The target was a DNA-binding LytR/AlgR family response regulator from Novosphingobium, possibly a single domain of it. The site comprised a largely nonpolar helical surface, bordered by charged residues and loops, and the binder was a 118-residue nanobody.

Target sequence: MIVEDEFLVALQLEDIILDCGYEVVATVPDMASCSAICDAPAVALVDLNLRDGPTGPLIAKMLSERYGTRIIYVTANSGQIGDPAETALGVVHKPFSRAAIEDAIAYALDETRTLRRPFELQQIEQVAFARVA

Starting nanobody, numbered sequentially rather than by an antibody scheme: QVQLVESGGGLVQPGGSLRLSCAASGFTLGRYFVNWYRQVPGQGLEWVTSIFTSGSTYYADSVKGRFTVSRDNPKSTVSLQMNSLKPEDTGVYYCMALRPGYPPDIHWGQGTQVTVSS

A model of the two together, with the target as the first chain:
């Protein structure tokens, strides 16, 4: 699944996913468009800032809670993630290469957990520092 | 009839408070992700806050610490307590109920005006 409001970026992500031999079950540009999701996505590529505001992190949490969807954030500004979805795997920074997206998706789909984390898929739990004072 | 209706808007001075309500009739709001949006004329909708079916709450940075969303599932209502209001909070406030799936289910309210002006 793709969560992206920029048409050309969404097309680029769709092209990469289809070339890997995967299916794109939905592409949504805002929260309201999520009502049309009828199949549980295994993986979602999520931008933070959408046309209805910074609702990408919220959509990620909804997909995580409702479907257990594994989340890859794709953004220019990982500092805006806040508290990550429980099933979040990491961040691919914009601008991204085709290889970065391919490697991140393969990592997210690996149910055996034998693949190494790709270099361009950065961890987010240390940045989120949810410290009790 | 399935209906979602906002109420509680009005004119308030900076630093004041308002409590908005979002009431559902003809459906069970407890199964829905409930969202508050606001709109200034000539601009798009801005997400403000959400309350999930689990009761988890999420806030835009511009309203954190000032706004509190809550739900009363037996009454099929969601409330938005708005404290320390600023002129920037002025707009039409919409509630939206969302349940992804087949068939897709989304309901919008008609909106309630909030004006923060001295």
């Amino acid at each position: 699944m793709i969560v992206e409001d920029e048409f050309l970026v969404a097309l680029q992500l769709e092209d990469i996913i289809l070339d890997c031999g995967y299916e794109v079950v939905a592409t949504v540009p805002d929260m309201a468009s999520c009502s049309a999701i009828c199949d549980a996505p295994a993986v979602a590529l999520v931008d933070l800032n959408l046309r209805d505001g910074p609702t990408g992190p919220l959509i990620a949490k909804m997909l995580s809670e409702r479907y257990g969807t594994r989340i890859i954030y794709v953004t220019a500004n990982s500092g805006q993630i806040g508290d990550p979805a429980e099933t979040a795997l990491g961040v691919v920074h914009k601008p991204f290469s085709r290889a970065a997206i391919e490697d991140a998706i393969a990592y997210a789909l690996d149910e055996t957990r034998t693949l190494r984390r790709p270099f361009e898929l950065q961890q987010i739990e240390q940045v989120a520092f949810a410290r009790v004072a | 009839q399935v209906q979602l209706v906002e109420s509680g808007g009005g004119l308030v001075q900076p630093g004041g408070s308002l409590r908005l309500s979002c009431a559902a009739s003809g459906f069970t709001l407890g199964r829905y992700f409930v969202n508050w949006y606001r709109q200034v004329p000539g601009q798009g909708l801005e997400w403000v806050t959400s309350i999930f079916t689990s009761g988890s709450t999420y806030y835009a940075d511009s309203v954190k610490g000032r706004f509190t969303v809550s739900r009363d599932n037996p009454k099929s209502t969601v409330s938005l307590q708005m404290n320390s209001l600023k002129p920037e909070d002025t707009g039409v406030y919409y509630c939206m109920a969302l349940r992804p799936g087949y068939p897709p289910d989304i309901h919008w309210g008609q909106g309630t005006q909030v004006t923060v002006s001295s």

Initially, the binder's CDR3 lay across target M31, A32, C34, S35, M62 and R66, its CDR1 and CDR2 met the helix bearing L58, K61, M62 and E65, and its framework hydrogen-bonded to target D52. All structures were computed, and each mutation's effect was judged from the modelled interface rather than measured. Mutations below refer to the binder, and their contact partners to the target.

The first mutant, L98->H, changed a CDR3 leucine that rested against target M31, C34, S35 and M62. The predicted effect was strongly negative, with no reliable binding mode, and the starting design remained the running best. A polar ring was probably a poor match for this sulfur-rich, mostly nonpolar patch.

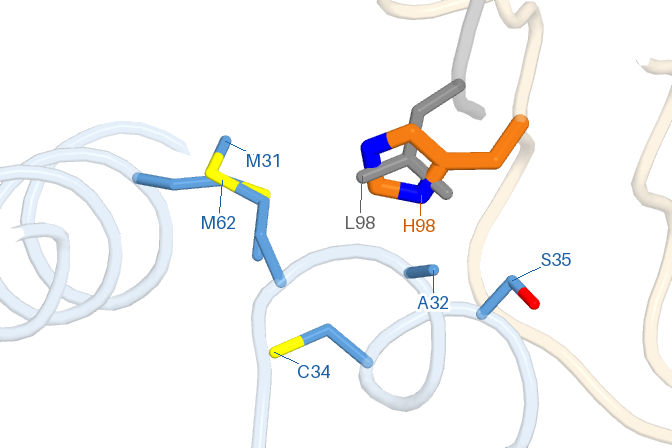
L98->H beside target M31, C34, S35 and M62, with the old side chain gray, the new one orange and target residues blue. Here and below, any dashes link polar atoms that lie close in one sampled model; some don't hold up in repeat predictions, and the text doesn't count them.

Y58->M replaced a CDR2 tyrosine lying against target L58 and K61. It was predicted to be highly damaging, and the complex could not be modelled with confidence. A flexible methionine may not reproduce the flat surface that a ring offers to leucine and the lysine stem.

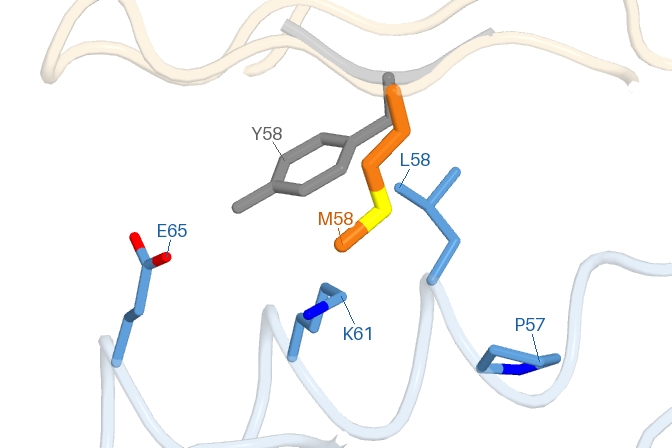
Y58->M, overlaid on the earlier pose, near target L58 and K61.

The next mutant combined S50->R and F52->R in CDR2 with L98->F and P100->E in CDR3. S50 had grazed target L58, F52 had covered L58, K61, M62 and E65, L98 had occupied its M31/M62 patch, and P100 had met C34, M62 and R66. The predicted effect was sharply negative, leaving the binding mode uncertain. Three new charges against largely nonpolar surface were a plausible cause, though none was tested alone.

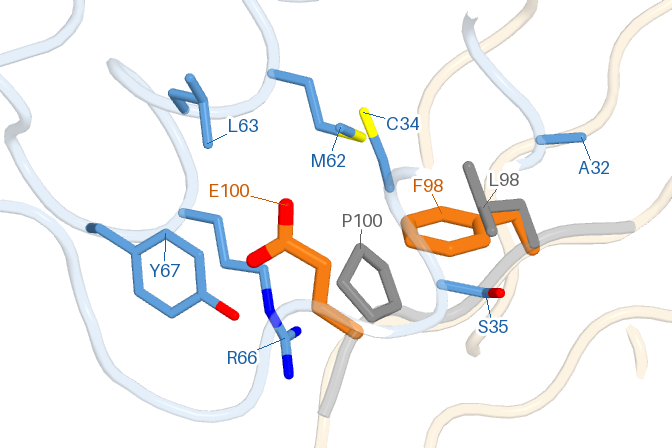
P100->E and L98->F, overlaid on the earlier pose, near target C34, S35, M62 and R66.

S54->K in CDR2 was paired with M96->F, P100->M and I106->L in CDR3. Beforehand, S54 had brushed target E65, M96 had touched A32, P100 had met C34, M62 and R66, and I106 had lain on A32 and S35. The set was predicted to be advantageous and became the running best. F96 added M31, and M100 reached L63 and Y67, while L106 kept only S35 and K54 made no consistent contact. Elsewhere, L98 lost M31, P104 lost S35, and binder R99 no longer sat near the like-charged R66. Wider nonpolar coverage may have helped, but no single mutation could be credited.

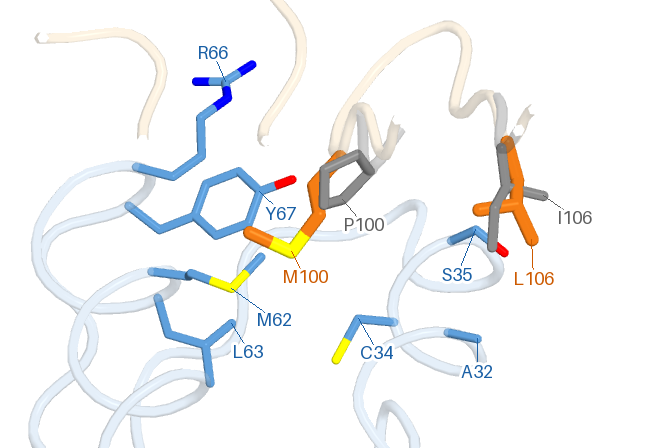
P100->M and I106->L with target S35, M62, L63, R66 and Y67.

F96->N and L98->Y altered the residues then touching target M31/A32 and C34/S35, respectively. The pair was predicted to be severely damaging and gave no dependable placement. A polar amide may have covered M31 poorly, and tyrosine may have been too bulky for the leucine's space.

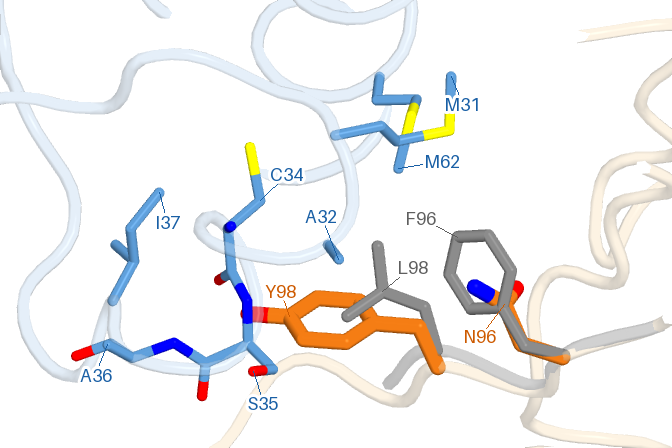
L98->Y and F96->N, overlaid on the earlier pose, near target M31, A32, C34 and S35.

F33->Y added a hydroxyl to a CDR1 ring that contacted target M62. The predicted effect was positive, and the mutation joined the running best. Y33 retained M62 and also lay against E65, forming a hydrogen bond to it, while P104 regained S35. Tyrosine probably suited this boundary because its ring covered the methionine while its hydroxyl reached the carboxylate.

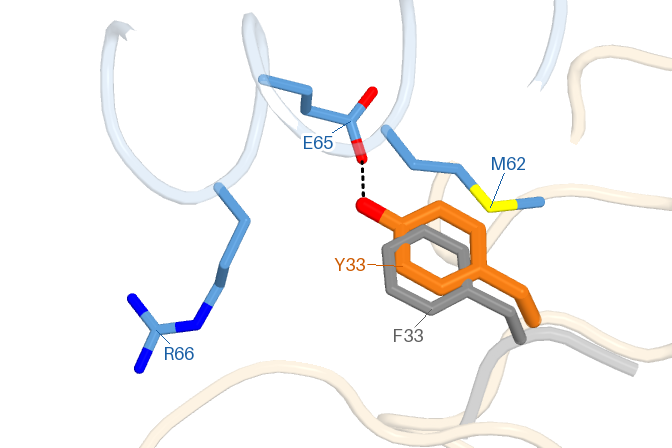
F33->Y with target M62, E65 and R66.

M100->Y and P104->L came next. In the running best, M100 touched target M62, L63, R66 and Y67, with a backbone hydrogen bond to R66, and P104 touched S35. A large negative effect was predicted, without a trustworthy docking arrangement. The rigid ring may have crowded the recess around position 100, or losing proline may have loosened CDR3.

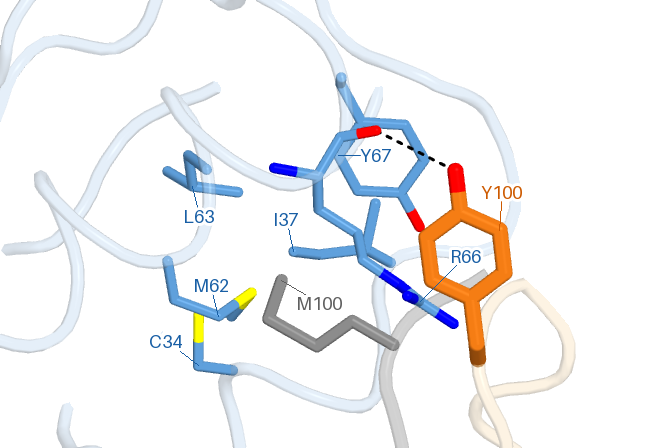
M100->Y among target M62, L63, R66 and Y67.

S50->V changed the serine skimming target M31 and L58, and Y102->F changed a CDR3 tyrosine that touched C38 and hydrogen-bonded to the A40 backbone. This mutant was predicted to be damaging and was not kept. V50 settled against L58, but F52 lost that contact, M100 lost Y67, and F102 only grazed R66. Removing the hydroxyl may have released a loop anchor, and valine may have competed with F52.

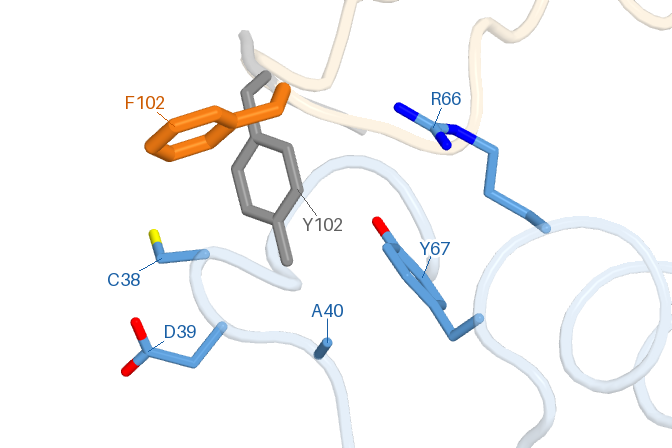
Y102->F near target C38, A40 and R66.

Another mutant carried F52->W, G101->Q, P104->Q and L106->K. F52 had covered target L58, K61 and M62, the G101 backbone had hydrogen-bonded to Y67, and P104 and L106 had both met S35. The predicted effect was strongly negative, and the binder's position was unresolved. The larger ring, the loss of loop-shaping glycine and proline, or the new charge could each have contributed.

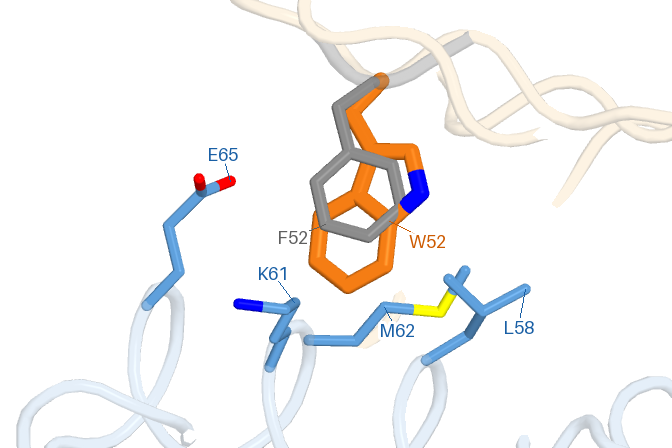
F52->W, overlaid on the earlier pose, near target L58, K61 and M62.

S50->F with M100->Y placed rings where serine had skimmed target M31 and L58 and methionine had met M62, L63, R66 and Y67. The combination was predicted to be very damaging, with no convincing complex. Both mutants with Y100 had now fared badly, suggesting crowding, although each carried a second mutation.

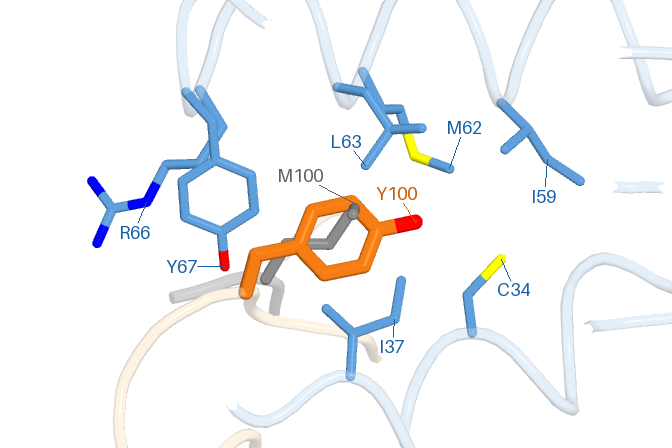
M100->Y with target C34, M62, L63, R66 and Y67.

F96->M restored the original residue over target M31 and A32, while M100->V shortened the side chain facing M62, L63, R66 and Y67. Together they were predicted to be advantageous and were carried into the running best. M96 held both contacts, and V100 gave up L63 but kept the rest, including the backbone bond to R66. L98 recovered M31 and M62, and L106 gained A32. Smaller side chains may have let CDR3 seat more closely, though their contributions were not separated.

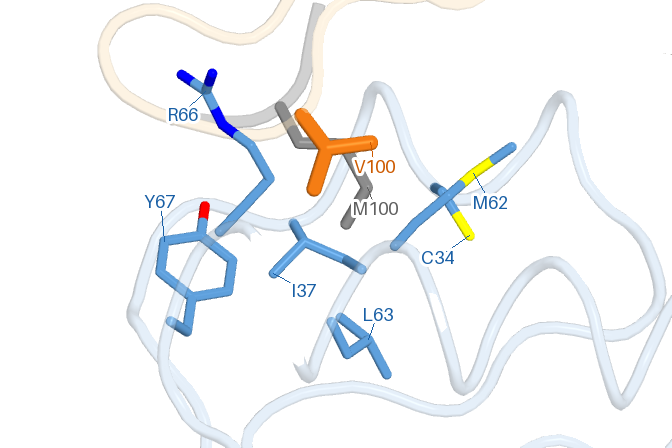
M100->V with target M62, L63, R66 and Y67.

L106->Y enlarged the residue lying on target A32 and S35. Its predicted effect was strongly negative. Y106 touched only S35, and V100 lost its packing against M62 and R66, suggesting that the ring shifted the loop.

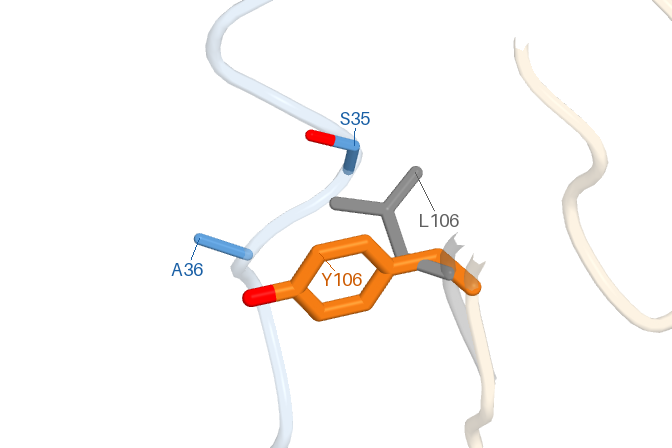
L106->Y beside target S35 and A36, with the old binder overlaid on the new pose.

Y33->E, S50->F, L98->E and P104->F were introduced together. Y33 had engaged target M62 and E65, S50 had brushed M31 and L58, L98 had met M31, C34, S35 and M62, and P104 had touched S35. Severe damage was predicted, and no binding mode was credible. Among the possible causes, E33 could have repelled E65, and E98 would have buried a charge.

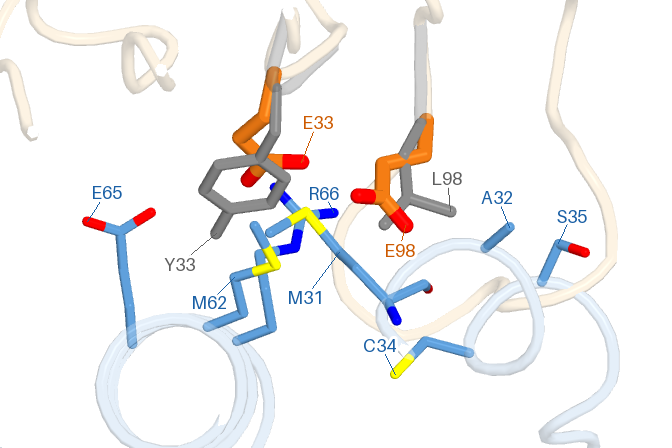
L98->E and Y33->E, overlaid on the earlier pose, near target M31, C34, M62 and E65.

F52->R and V100->D put charges at positions covering target L58/K61/M62 and M62/R66/Y67, respectively. The predicted effect was heavily negative, leaving the placement in doubt. Although E65 and R66 offered opposite charges nearby, any pairing probably could not repay the lost nonpolar contact.

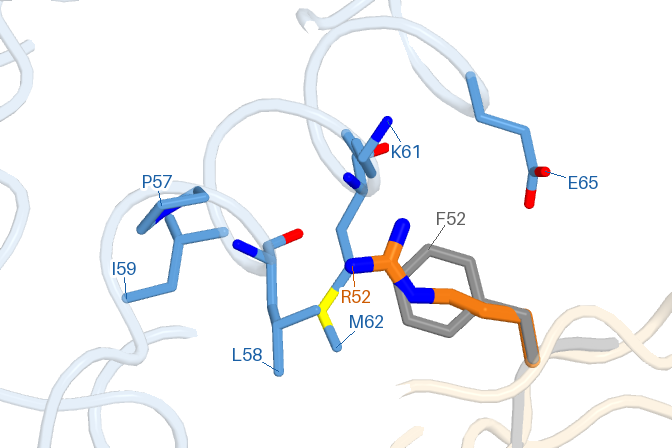
F52->R, overlaid on the earlier pose, near target L58, K61, M62 and E65.

S50->P, F52->M, G101->P and L106->I altered residues that had grazed target M31/L58, covered L58/K61/M62, hydrogen-bonded to Y67 and touched A32/S35, in that order. The mutant was predicted to be highly damaging and could not be docked reliably. Proline restricts the backbone and lacks an amide hydrogen, so either new proline might have distorted its segment.

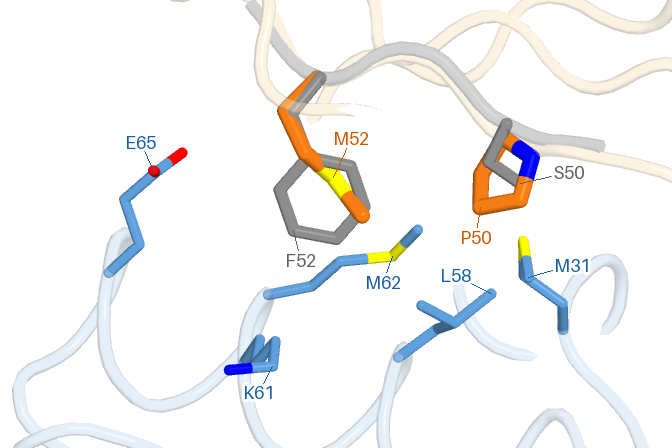
F52->M and S50->P, overlaid on the earlier pose, near target M31, L58, K61 and M62.

M96->I exchanged one nonpolar side chain for another over target M31 and A32. A large negative effect was predicted. I96 made no persistent contact, and L106 lost A32. The shorter, β-branched isoleucine probably lacked the reach of methionine or phenylalanine.

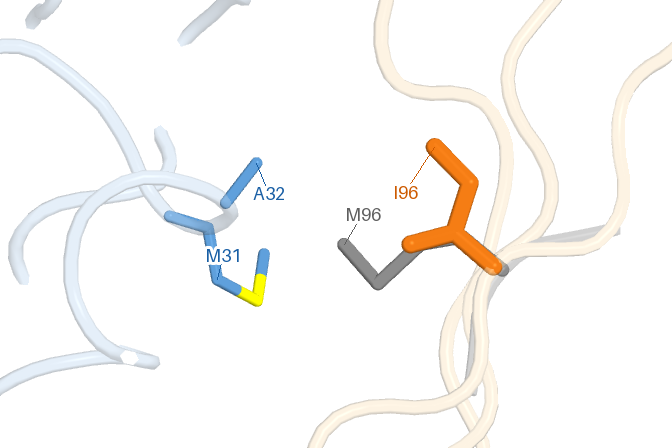
M96->I with target M31 and A32.

F52->L and L106->P changed the residues on target L58/K61/M62 and A32/S35. This pair was predicted to be severely damaging, with the binding mode undetermined. Leucine may have covered the helix less well than phenylalanine, and proline may have disrupted the base of CDR3.

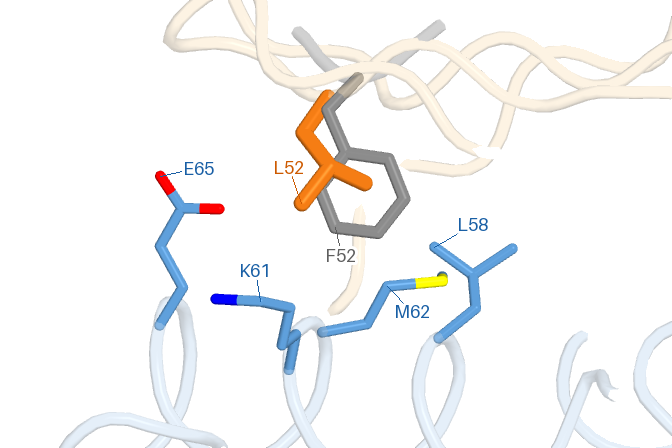
F52->L near target L58, K61 and M62.

F52->N and P104->D placed polar groups where the binder had met target L58/K61/M62 and S35. The predicted effect was strongly negative, and no well-supported complex emerged. Losing the ring's nonpolar coverage was a likely contributor, but the two mutations were not distinguished.

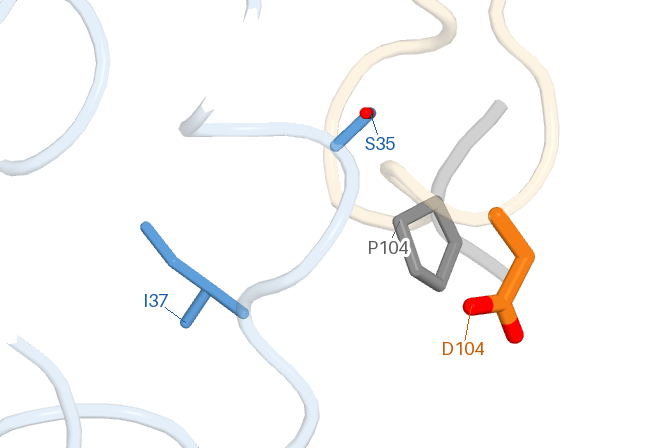
P104->D, overlaid on the earlier pose, near target S35 and I37.

The overall best design was the running best obtained with F96->M and M100->V. It differed from the start by F33->Y, S54->K, P100->V and I106->L, and its interface was confidently modelled and predicted to be much better.

Final sequence: QVQLVESGGGLVQPGGSLRLSCAASGFTLGRYYVNWYRQVPGQGLEWVTSIFTKGSTYYADSVKGRFTVSRDNPKSTVSLQMNSLKPEDTGVYYCMALRVGYPPDLHWGQGTQVTVSS

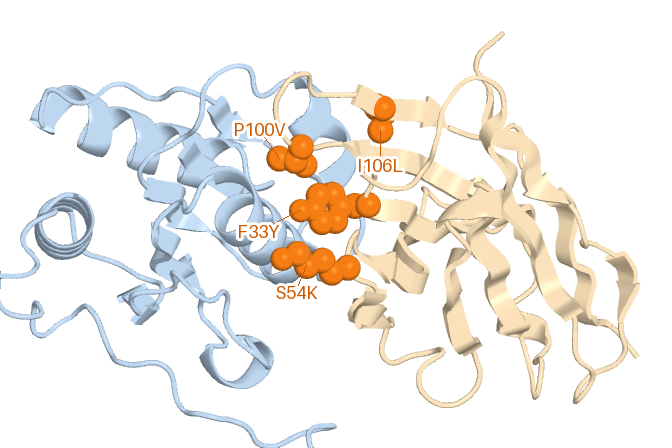
The final complex, with the target pale blue, the binder pale orange and side chains differing from the start as orange spheres.

The predictions favored close nonpolar coverage of target M31, L58 and M62, with hydrogen bonds around the edge. On the binder, this meant Y33 spanning M62 and E65, the rings of F52 and Y58 over L58 and K61, and a small residue at position 50. F52 was only ever replaced alongside other mutations, so its importance was less certain. In CDR3, the predictions favored a side chain long enough to reach M31 and A32 at position 96, leucine at 98, and modest aliphatic residues at 100 and 106. The best design also kept backbone bonds from V100 and G101 to target R66 and Y67, the Y102 hydroxyl, P104 against S35, and the untested framework bonds from Y37 and W47 to target D52. The predictions disfavored histidine at 98, methionine at 58, isoleucine at 96 and tyrosine at 106, as well as combinations that put charges on the nonpolar patches, introduced prolines, or placed rings at 50, 98 or 100.